Biochemist: The target is a GCN5-related N-acetyltransferase: MEIRPAEPADIESAVAMHDRVVPFFAVTATGLRHRLQGGQAPPPGSGTFVAAEGGRVVGWATTGLIAGSVPLDGQLRLVVDPDFRGQGIGTELLELAHGTLKAAGAVSARVFADPASVEWAARWGYRQTREVYYVGMDPRDAPPRPPVPEGLRLSALDRLDPHQVYEADEVAQRTKPGDARIAARPYDEWLAGTWKAPGLRLDLSVAALDGDRVVGFTLGNGDDRLLWSQMTATMPDQRGRGLAKLVKCEALHRAAAADITRMYTANYVGNEPMIAVNRWLGYSILARHAVLICPL

The starting minibinder is: SEKELSEEQKKQLKKDIMEAVYYLFSNYGEDFEKYADMLEKRLKKMNIKTLKILLYSNSRYEFNGKDYKEDYKDLI

This is the structural model for those sequences.
Amino acid sequence: MEIRPAEPADIESAVAMHDRVVPFFAVTATGLRHRLQGGQAPPPGSGTFVAAEGGRVVGWATTGLIAGSVPLDGQLRLVVDPDFRGQGIGTELLELAHGTLKAAGAVSARVFADPASVEWAARWGYRQTREVYYVGMDPRDAPPRPPVPEGLRLSALDRLDPHQVYEADEVAQRTKPGDARIAARPYDEWLAGTWKAPGLRLDLSVAALDGDRVVGFTLGNGDDRLLWSQMTATMPDQRGRGLAKLVKCEALHRAAAADITRMYTANYVGNEPMIAVNRWLGYSILARHAVLICPL
Amino acid sequence: SEKELSEEQKKQLKKDIMEAVYYLFSNYGEDFEKYADMLEKRLKKMNIKTLKILLYSNSRYEFNGKDYKEDYKDLI
Repeated sequence: MEIRPAEPADIESAVAMHDRVVPFFAVTATGLRHRLQGGQAPPPGSGTFVAAEGGRVVGWATTGLIAGSVPLDGQLRLVVDPDFRGQGIGTELLELAHGTLKAAGAVSARVFADPASVEWAARWGYRQTREVYYVGMDPRDAPPRPPVPEGLRLSALDRLDPHQVYEADEVAQRTKPGDARIAARPYDEWLAGTWKAPGLRLDLSVAALDGDRVVGFTLGNGDDRLLWSQMTATMPDQRGRGLAKLVKCEALHRAAAADITRMYTANYVGNEPMIAVNRWLGYSILARHAVLICPL
Repeated sequence: SEKELSEEQKKQLKKDIMEAVYYLFSNYGEDFEKYADMLEKRLKKMNIKTLKILLYSNSRYEFNGKDYKEDYKDLI
């Protein structure tokens, strides 16, 4: 058993393990290649660690800082192959993840965990704050497109000025429920970190516009076979008009036309408006996870 | 079995981690001084395996022509 920083040679085995154990995490080779960056130093708080048995990935952990959080909050993901649990792999990977976040000045760590892991995590100081549903569907099963409200139009994001989407995203981030507080991000930081992120499918991400103003949008991230519905937002003054249904349904139809076969997303338990939208779209629940936070 | 580091070697390892993190923060335009005291206290509580992996991870890149990976190859 070898526990070490991940290397590009680990990616294929890591994707295979995630697809088998946690398919709803929507892990792709494209995303992992970008994360590993071919020998360039990752930003502070970003770490990727592997547990390998004879070249096979049997454990995987990733860390990062929550962009714009105040105070500085960390997040991590940790997966251990069920056949290799009970061997201390989770403990060793968690120590590395916490070390990486601590070295970057993070004051907390957030993780989404299987309910069966909550008691183990509590021994580390994790406490549950929320729950999340992971949901999935085949975009070819999307319902018929709803009518577009008078005065609005739909557009793929690749046809828009990034500033239009940035303005809407900044409003959405500051008004979104969550455990972390988010400071305003400079446009250039947002552009590099969000708009230009590898795997973000601007052609499969959709906005609703009132004139030049983005009033609702949804972001899709993935590859040529699957997408994660990363962010869906409606401007506060436009709520109650069905814009989330509108943009998400359009995005599903575009995804189906692009031969995407799996859509995934997650909803906090208690976000009943978005849960209802996703149910109407045809998503079904694949897993329920605890949202856990540990002070560092 | 892995040989234990002396107290002097542990101290140097932590200093090298502090230096590597300083360059990483500088490379990303981040304020290292804000976190330096906190980081030093946190390193005192980390086990040797974690410290070695942090050094390795932070020394896999170069600043100003310096190859931190080569400088630390004998630590492992």

Structural biologist: All the structures and binding outcomes here are computed predictions, not measurements.

Biochemist: How does a mutant with methionine 38 to serine and tyrosine 61 to leucine stack up against the starting template?

Structural biologist: Far behind it in predicted binding. In the template, binder Met38 rests against target Gly105, and binder Tyr61 against target Ala41. Smaller side chains may lose that packing, but the mutant has no reliable placement to show it.

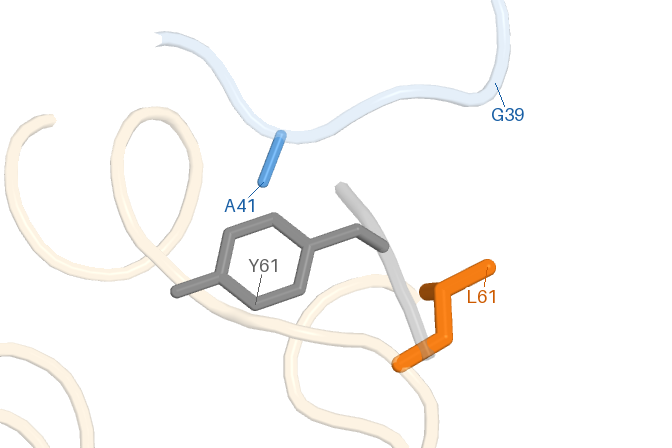
Tyrosine 61 to leucine near target Gly39 and Ala41, with the old side chain gray, the new one orange and target residues blue. Only one of the repeated predictions is pictured each time, with dashes for its possible hydrogen bonds; some don't hold up in repeat predictions, and the text doesn't count them.

Biochemist: Suppose we change arginine 42 to asparagine and threonine 50 to isoleucine. Is that an upgrade?

Structural biologist: No, a large predicted downgrade. Arg42, on the binder's second helix, hydrogen-bonds to the target backbone at Lys102, Ala106 and Leu296, while binder Thr50 only grazes the target. Asparagine is probably too short to make those bonds, though this mutant's position is uncertain.

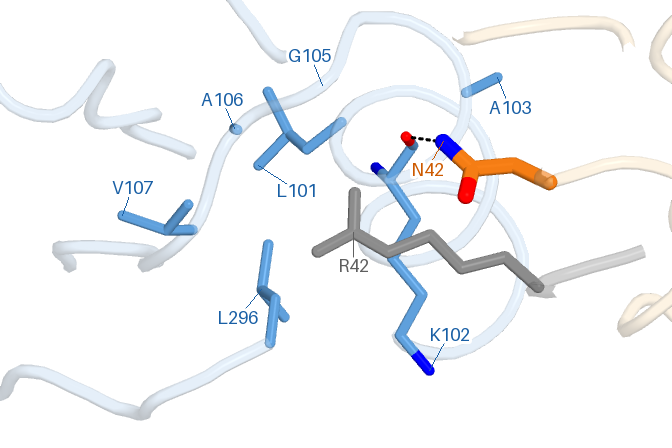
Arginine 42 to asparagine, with target Lys102, Ala106 and Leu296.

Biochemist: With phenylalanine 25 to leucine and arginine 42 to glutamate, does the binder hold on as well?

Structural biologist: No, it is predicted to hold far less well, with no dependable docking. Binder Phe25 normally lies against target Pro44 and Ala104. Leucine offers less surface, and glutamate cannot donate arginine's hydrogen bonds, so either substitution could be responsible.

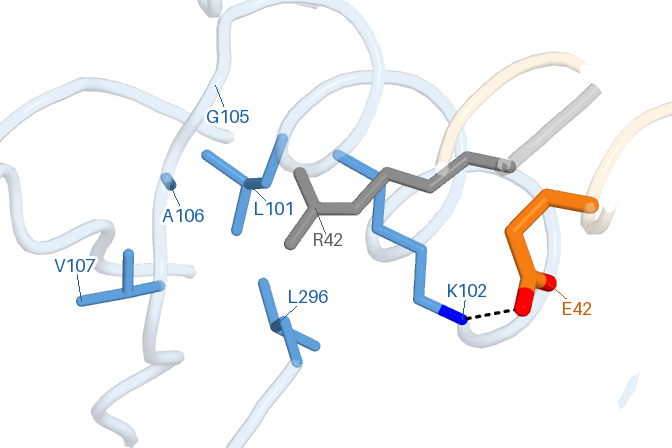
Arginine 42 to glutamate, with target Lys102, Ala106 and Leu296.

Biochemist: Assume phenylalanine 25 to tyrosine and tyrosine 61 to phenylalanine. Is binding predicted to drop?

Structural biologist: Yes, sharply. The ring against target Pro44 and Ala104 gains a hydroxyl, and the ring against target Ala41 loses one. Burying a polar group on a nonpolar patch could be costly, but the modelled complex is too uncertain to confirm that.

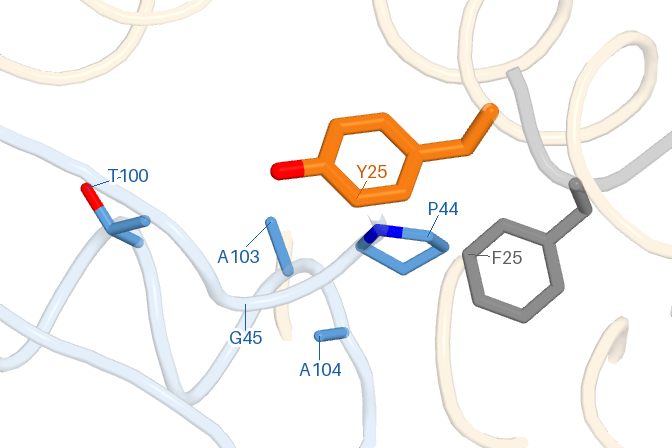
Phenylalanine 25 to tyrosine, laid onto the template's pose near target Pro44 and Ala104.

Biochemist: How does asparagine 27 to lysine with leucine 39 to isoleucine compare?

Structural biologist: It comes out ahead in predicted binding and becomes the template. Where binder Leu39 meets only target Ala103, Ile39 also reaches Ala104 and Gly105, so its branched shape may suit the end of that target helix. Binder Lys27 brushes target Ala41, whereas Asn27 has no lasting contact. Either substitution may contribute.

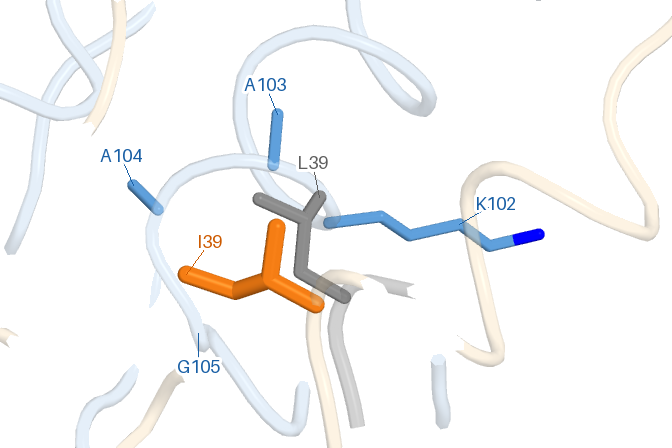
Leucine 39 to isoleucine, with target Ala103, Ala104 and Gly105.

Biochemist: Would isoleucine 39 to methionine be an upgrade?

Structural biologist: No, a predicted downgrade. Methionine touches the same target residues, and binder Met38 even gains target Val107, so the contacts don't explain it. Perhaps a flexible side chain costs more to hold still than isoleucine does.

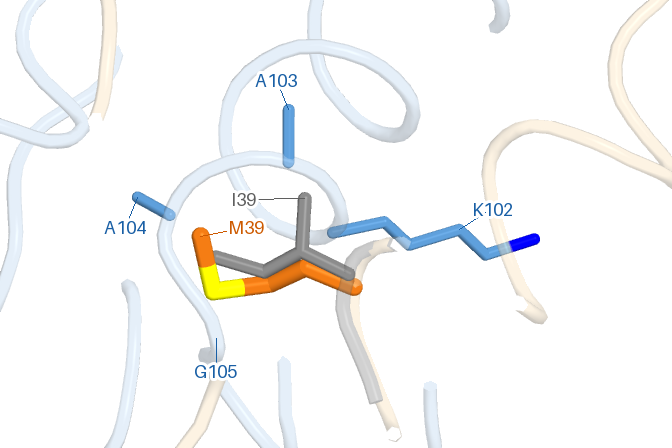
Isoleucine 39 to methionine, with target Ala103, Ala104 and Gly105.

Biochemist: Does a mutant with tyrosine 35 to isoleucine and arginine 42 to tyrosine keep its grip?

Structural biologist: No, its computed grip is far weaker, and no clear binding arrangement emerges. The substitutions remove the binder's Tyr35 ring from target Leu72 and the arginine that bonds to the target backbone. Both losses could matter.

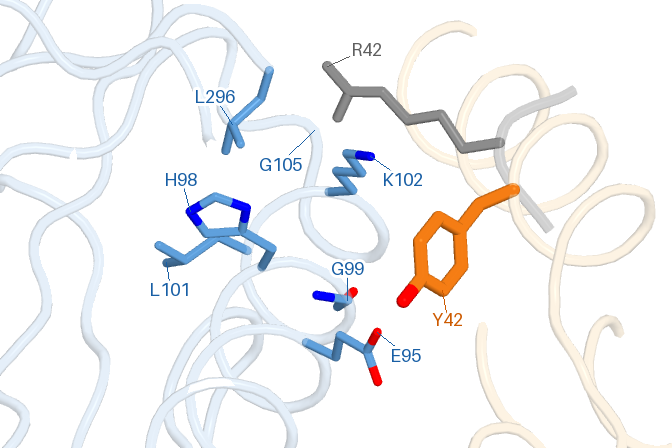
Arginine 42 to tyrosine, with target Lys102, Gly105 and Leu296.

Biochemist: Take lysine 49 to glycine and isoleucine 53 to methionine. Is binding expected to fall?

Structural biologist: Yes, it is predicted to fall steeply. On the binder's third helix, Lys49 forms a salt bridge with target Glu92, and Ile53 nestles against target Pro5, Phe49 and Leu96. Glycine removes the charge and may loosen the helix, while methionine may fit that hydrophobic patch poorly. The mutant cannot be placed well enough to tell.

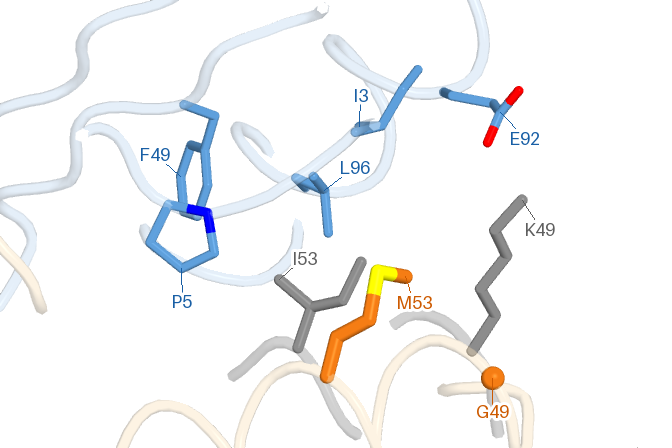
Isoleucine 53 to methionine and lysine 49 to glycine, laid onto the template's pose near target Pro5, Phe49, Glu92 and Leu96.

Biochemist: Where does lysine 27 to isoleucine with tyrosine 35 to isoleucine stand against the template?

Structural biologist: Behind it, by prediction. Binder position 27 still just brushes target Ala41. Binder Ile35 gives up tyrosine's packing against target Leu72 and only skims Ala104 and Gly105, suggesting that the ring's reach is useful. A new contact between binder Ile76 and target Pro5 apparently doesn't compensate.

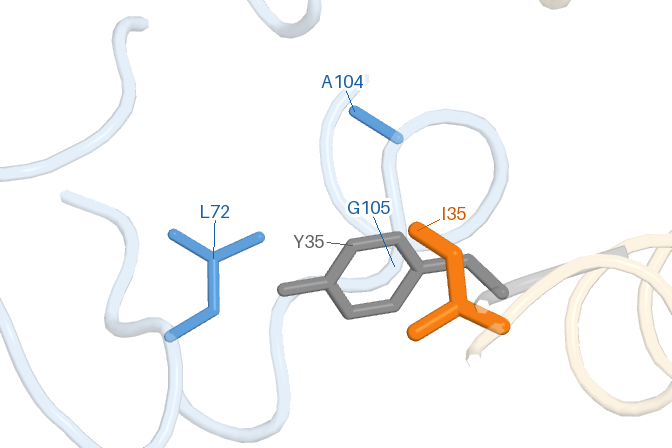
Tyrosine 35 to isoleucine, with target Leu72, Ala104 and Gly105.

Biochemist: Suppose we change glutamate 30 to leucine. Does that improve binding?

Structural biologist: Yes, it is a predicted upgrade and the new template. Glu30, in a binder loop, has no steady partner on the target, whereas Leu30 settles against target Pro44. Binder Phe25 also gains target Leu72. A nonpolar side chain plausibly suits the proline ring better than a carboxylate does.

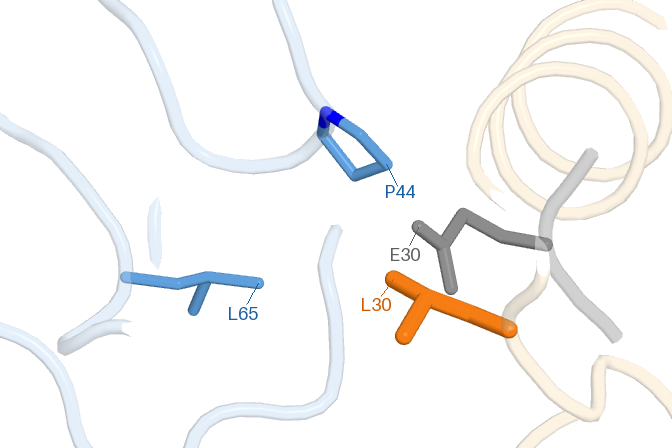
Glutamate 30 to leucine, with target Pro44 and Leu65.

Biochemist: With lysine 14 to isoleucine and leucine 54 to isoleucine, does it still hold on as well?

Structural biologist: Yes, and even better in the prediction, so both carry forward. Binder position 14 stays off the target, while position 54 keeps target Gly99 and trades Thr100 for Ala103. The binder shifts, bringing its Lys27 against target Ala41 and its Leu43 against target Ala103. Its Lys49 loses the salt bridge to target Glu92, and its Tyr61 leaves target Gln40. Snugger packing on the target helix may outweigh those losses, but neither substitution is tested alone.

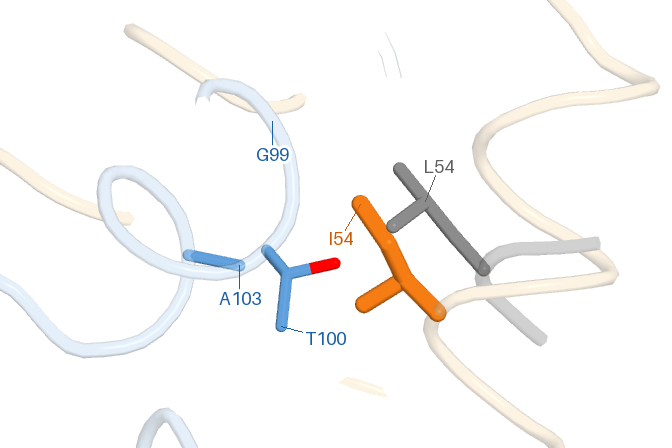
Leucine 54 to isoleucine, with target Gly99, Thr100 and Ala103.

Biochemist: Assume leucine 75 to arginine. Is binding predicted to drop?

Structural biologist: No, it is predicted to stay about level, and the template is unchanged. The binder moves, but neither side chain at this loop position keeps contact with the target, which may be why it matters little.

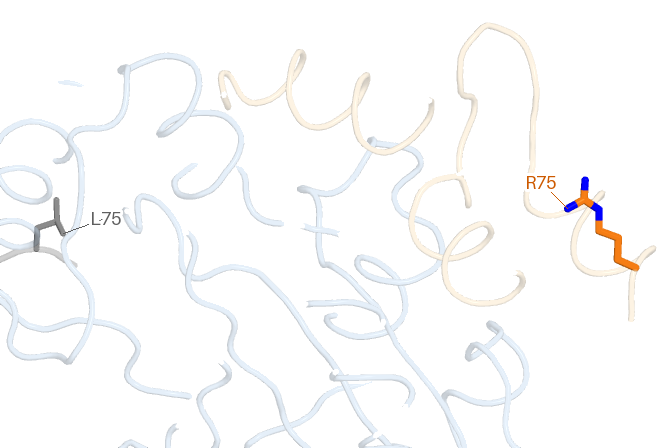
Leucine 75 to arginine, with the old binder laid onto the new pose and no target residue close enough to draw.

Biochemist: How does lysine 27 to arginine with arginine 42 to methionine stack up?

Structural biologist: Behind the template in computed binding. Binder Met42 still lies against target Lys102 but cannot make the backbone hydrogen bonds, and binder Arg27 only grazes target Gln40 and Ala41. As the binder shifts, its Leu30 leaves target Pro44 and its Tyr35 leaves target Gly105, though its Met38 gains target Val107. Packing alone seems a poor replacement for those bonds.

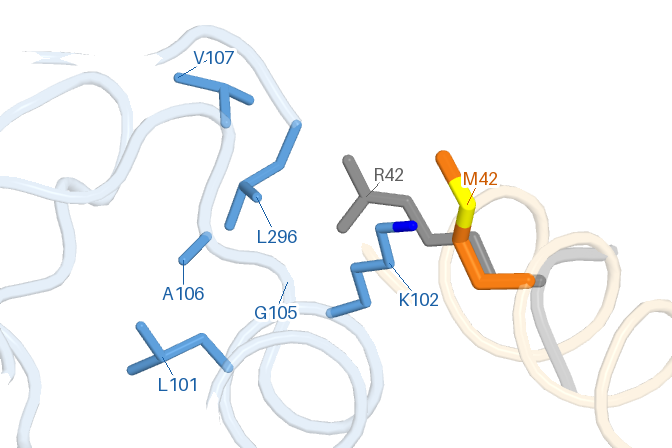
Arginine 42 to methionine, with target Lys102, Ala106 and Leu296.

Biochemist: Would phenylalanine 63 to tyrosine with isoleucine 76 to glutamate be an upgrade?

Structural biologist: No, the prediction is more of a wash, so the template stays. Binder position 63 loses its faint touch on target Leu36 and Gln37. In a shifted pose, binder position 76, previously free, hydrogen-bonds to target Ser229, Thr232, Thr265, Ala266 and Asn278 and forms a salt bridge with Lys248. The cost of stripping water from glutamate might cancel those gains.

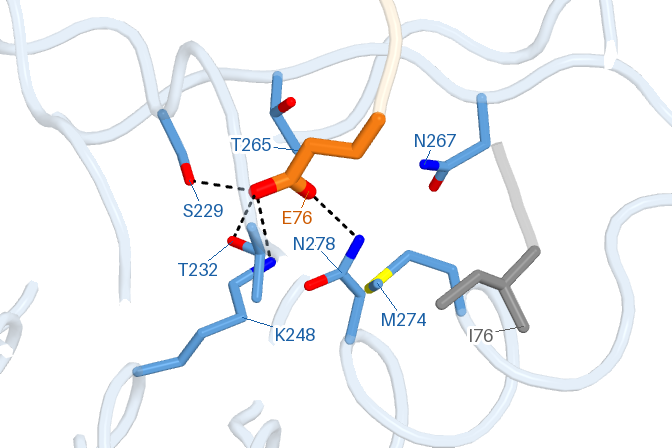
Isoleucine 76 to glutamate, with the old binder laid onto the new pose near target Ser229, Lys248 and Thr265.

Biochemist: With arginine 42 to tyrosine and glycine 65 to tyrosine, does the binder hold on as before?

Structural biologist: No, its predicted hold is much weaker. Binder Tyr42 lies against target Lys102 and Leu296 but keeps the backbone hydrogen bond only to Leu296, probably because a hydroxyl cannot bridge as arginine does. Binder position 65 loses its light touch on target His34. The binder also shifts, its Tyr35 losing target Gly105 and its Met38 gaining target Val107.

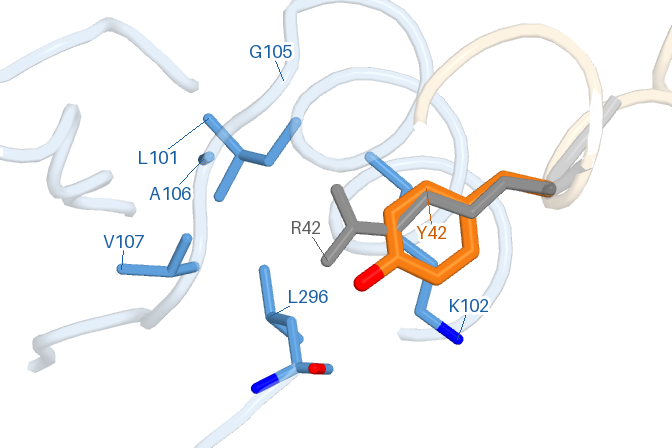
Arginine 42 to tyrosine, with target Lys102, Ala106 and Leu296.

Biochemist: Which design comes out best overall?

Structural biologist: The one combining lysine 14 to isoleucine, asparagine 27 to lysine, glutamate 30 to leucine, leucine 39 to isoleucine and leucine 54 to isoleucine. It is predicted to bind far better than the start, with a confidently modelled interface. Its sequence is: SEKELSEEQKKQLIKDIMEAVYYLFSKYGLDFEKYADMIEKRLKKMNIKTLKIILYSNSRYEFNGKDYKEDYKDLI

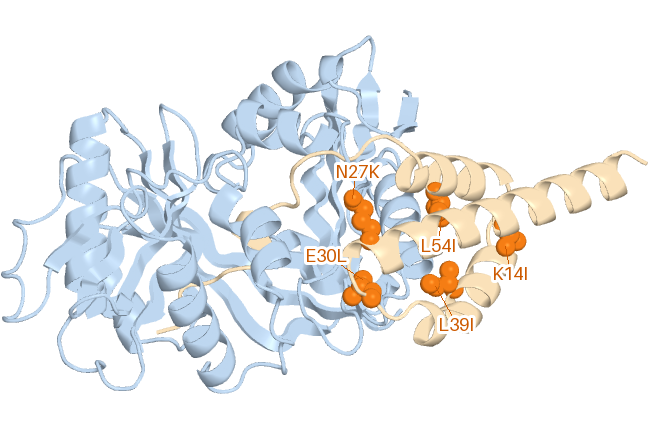
The whole final complex, with the target pale blue, the binder pale orange and side chains that differ from the start as orange spheres.

Biochemist: So what does this target want from a binder?

Structural biologist: The predictions favor arginine at binder position 42, bonding to the target backbone at Lys102, Ala106 and Leu296. Every mutant replacing it falls behind, though each carries a second substitution.

Around it, they favor shaped, nonpolar packing. Binder Ile39 and Ile54 cover the target's small residues between Gly99 and Gly105, and binder Ile53 meets target Pro5, Phe49 and Leu96. Binder Leu24, Phe25, Tyr28 and Leu30 gather around target Pro44, while the rings of binder Phe25 and Tyr35 reach target Leu72.

They argue against methionine at binder position 39 and, less certainly because those substitutions come in pairs, against altering Phe25, Tyr35 or Ile53. Extra polar contacts from the binder's tail bring no evident predicted gain.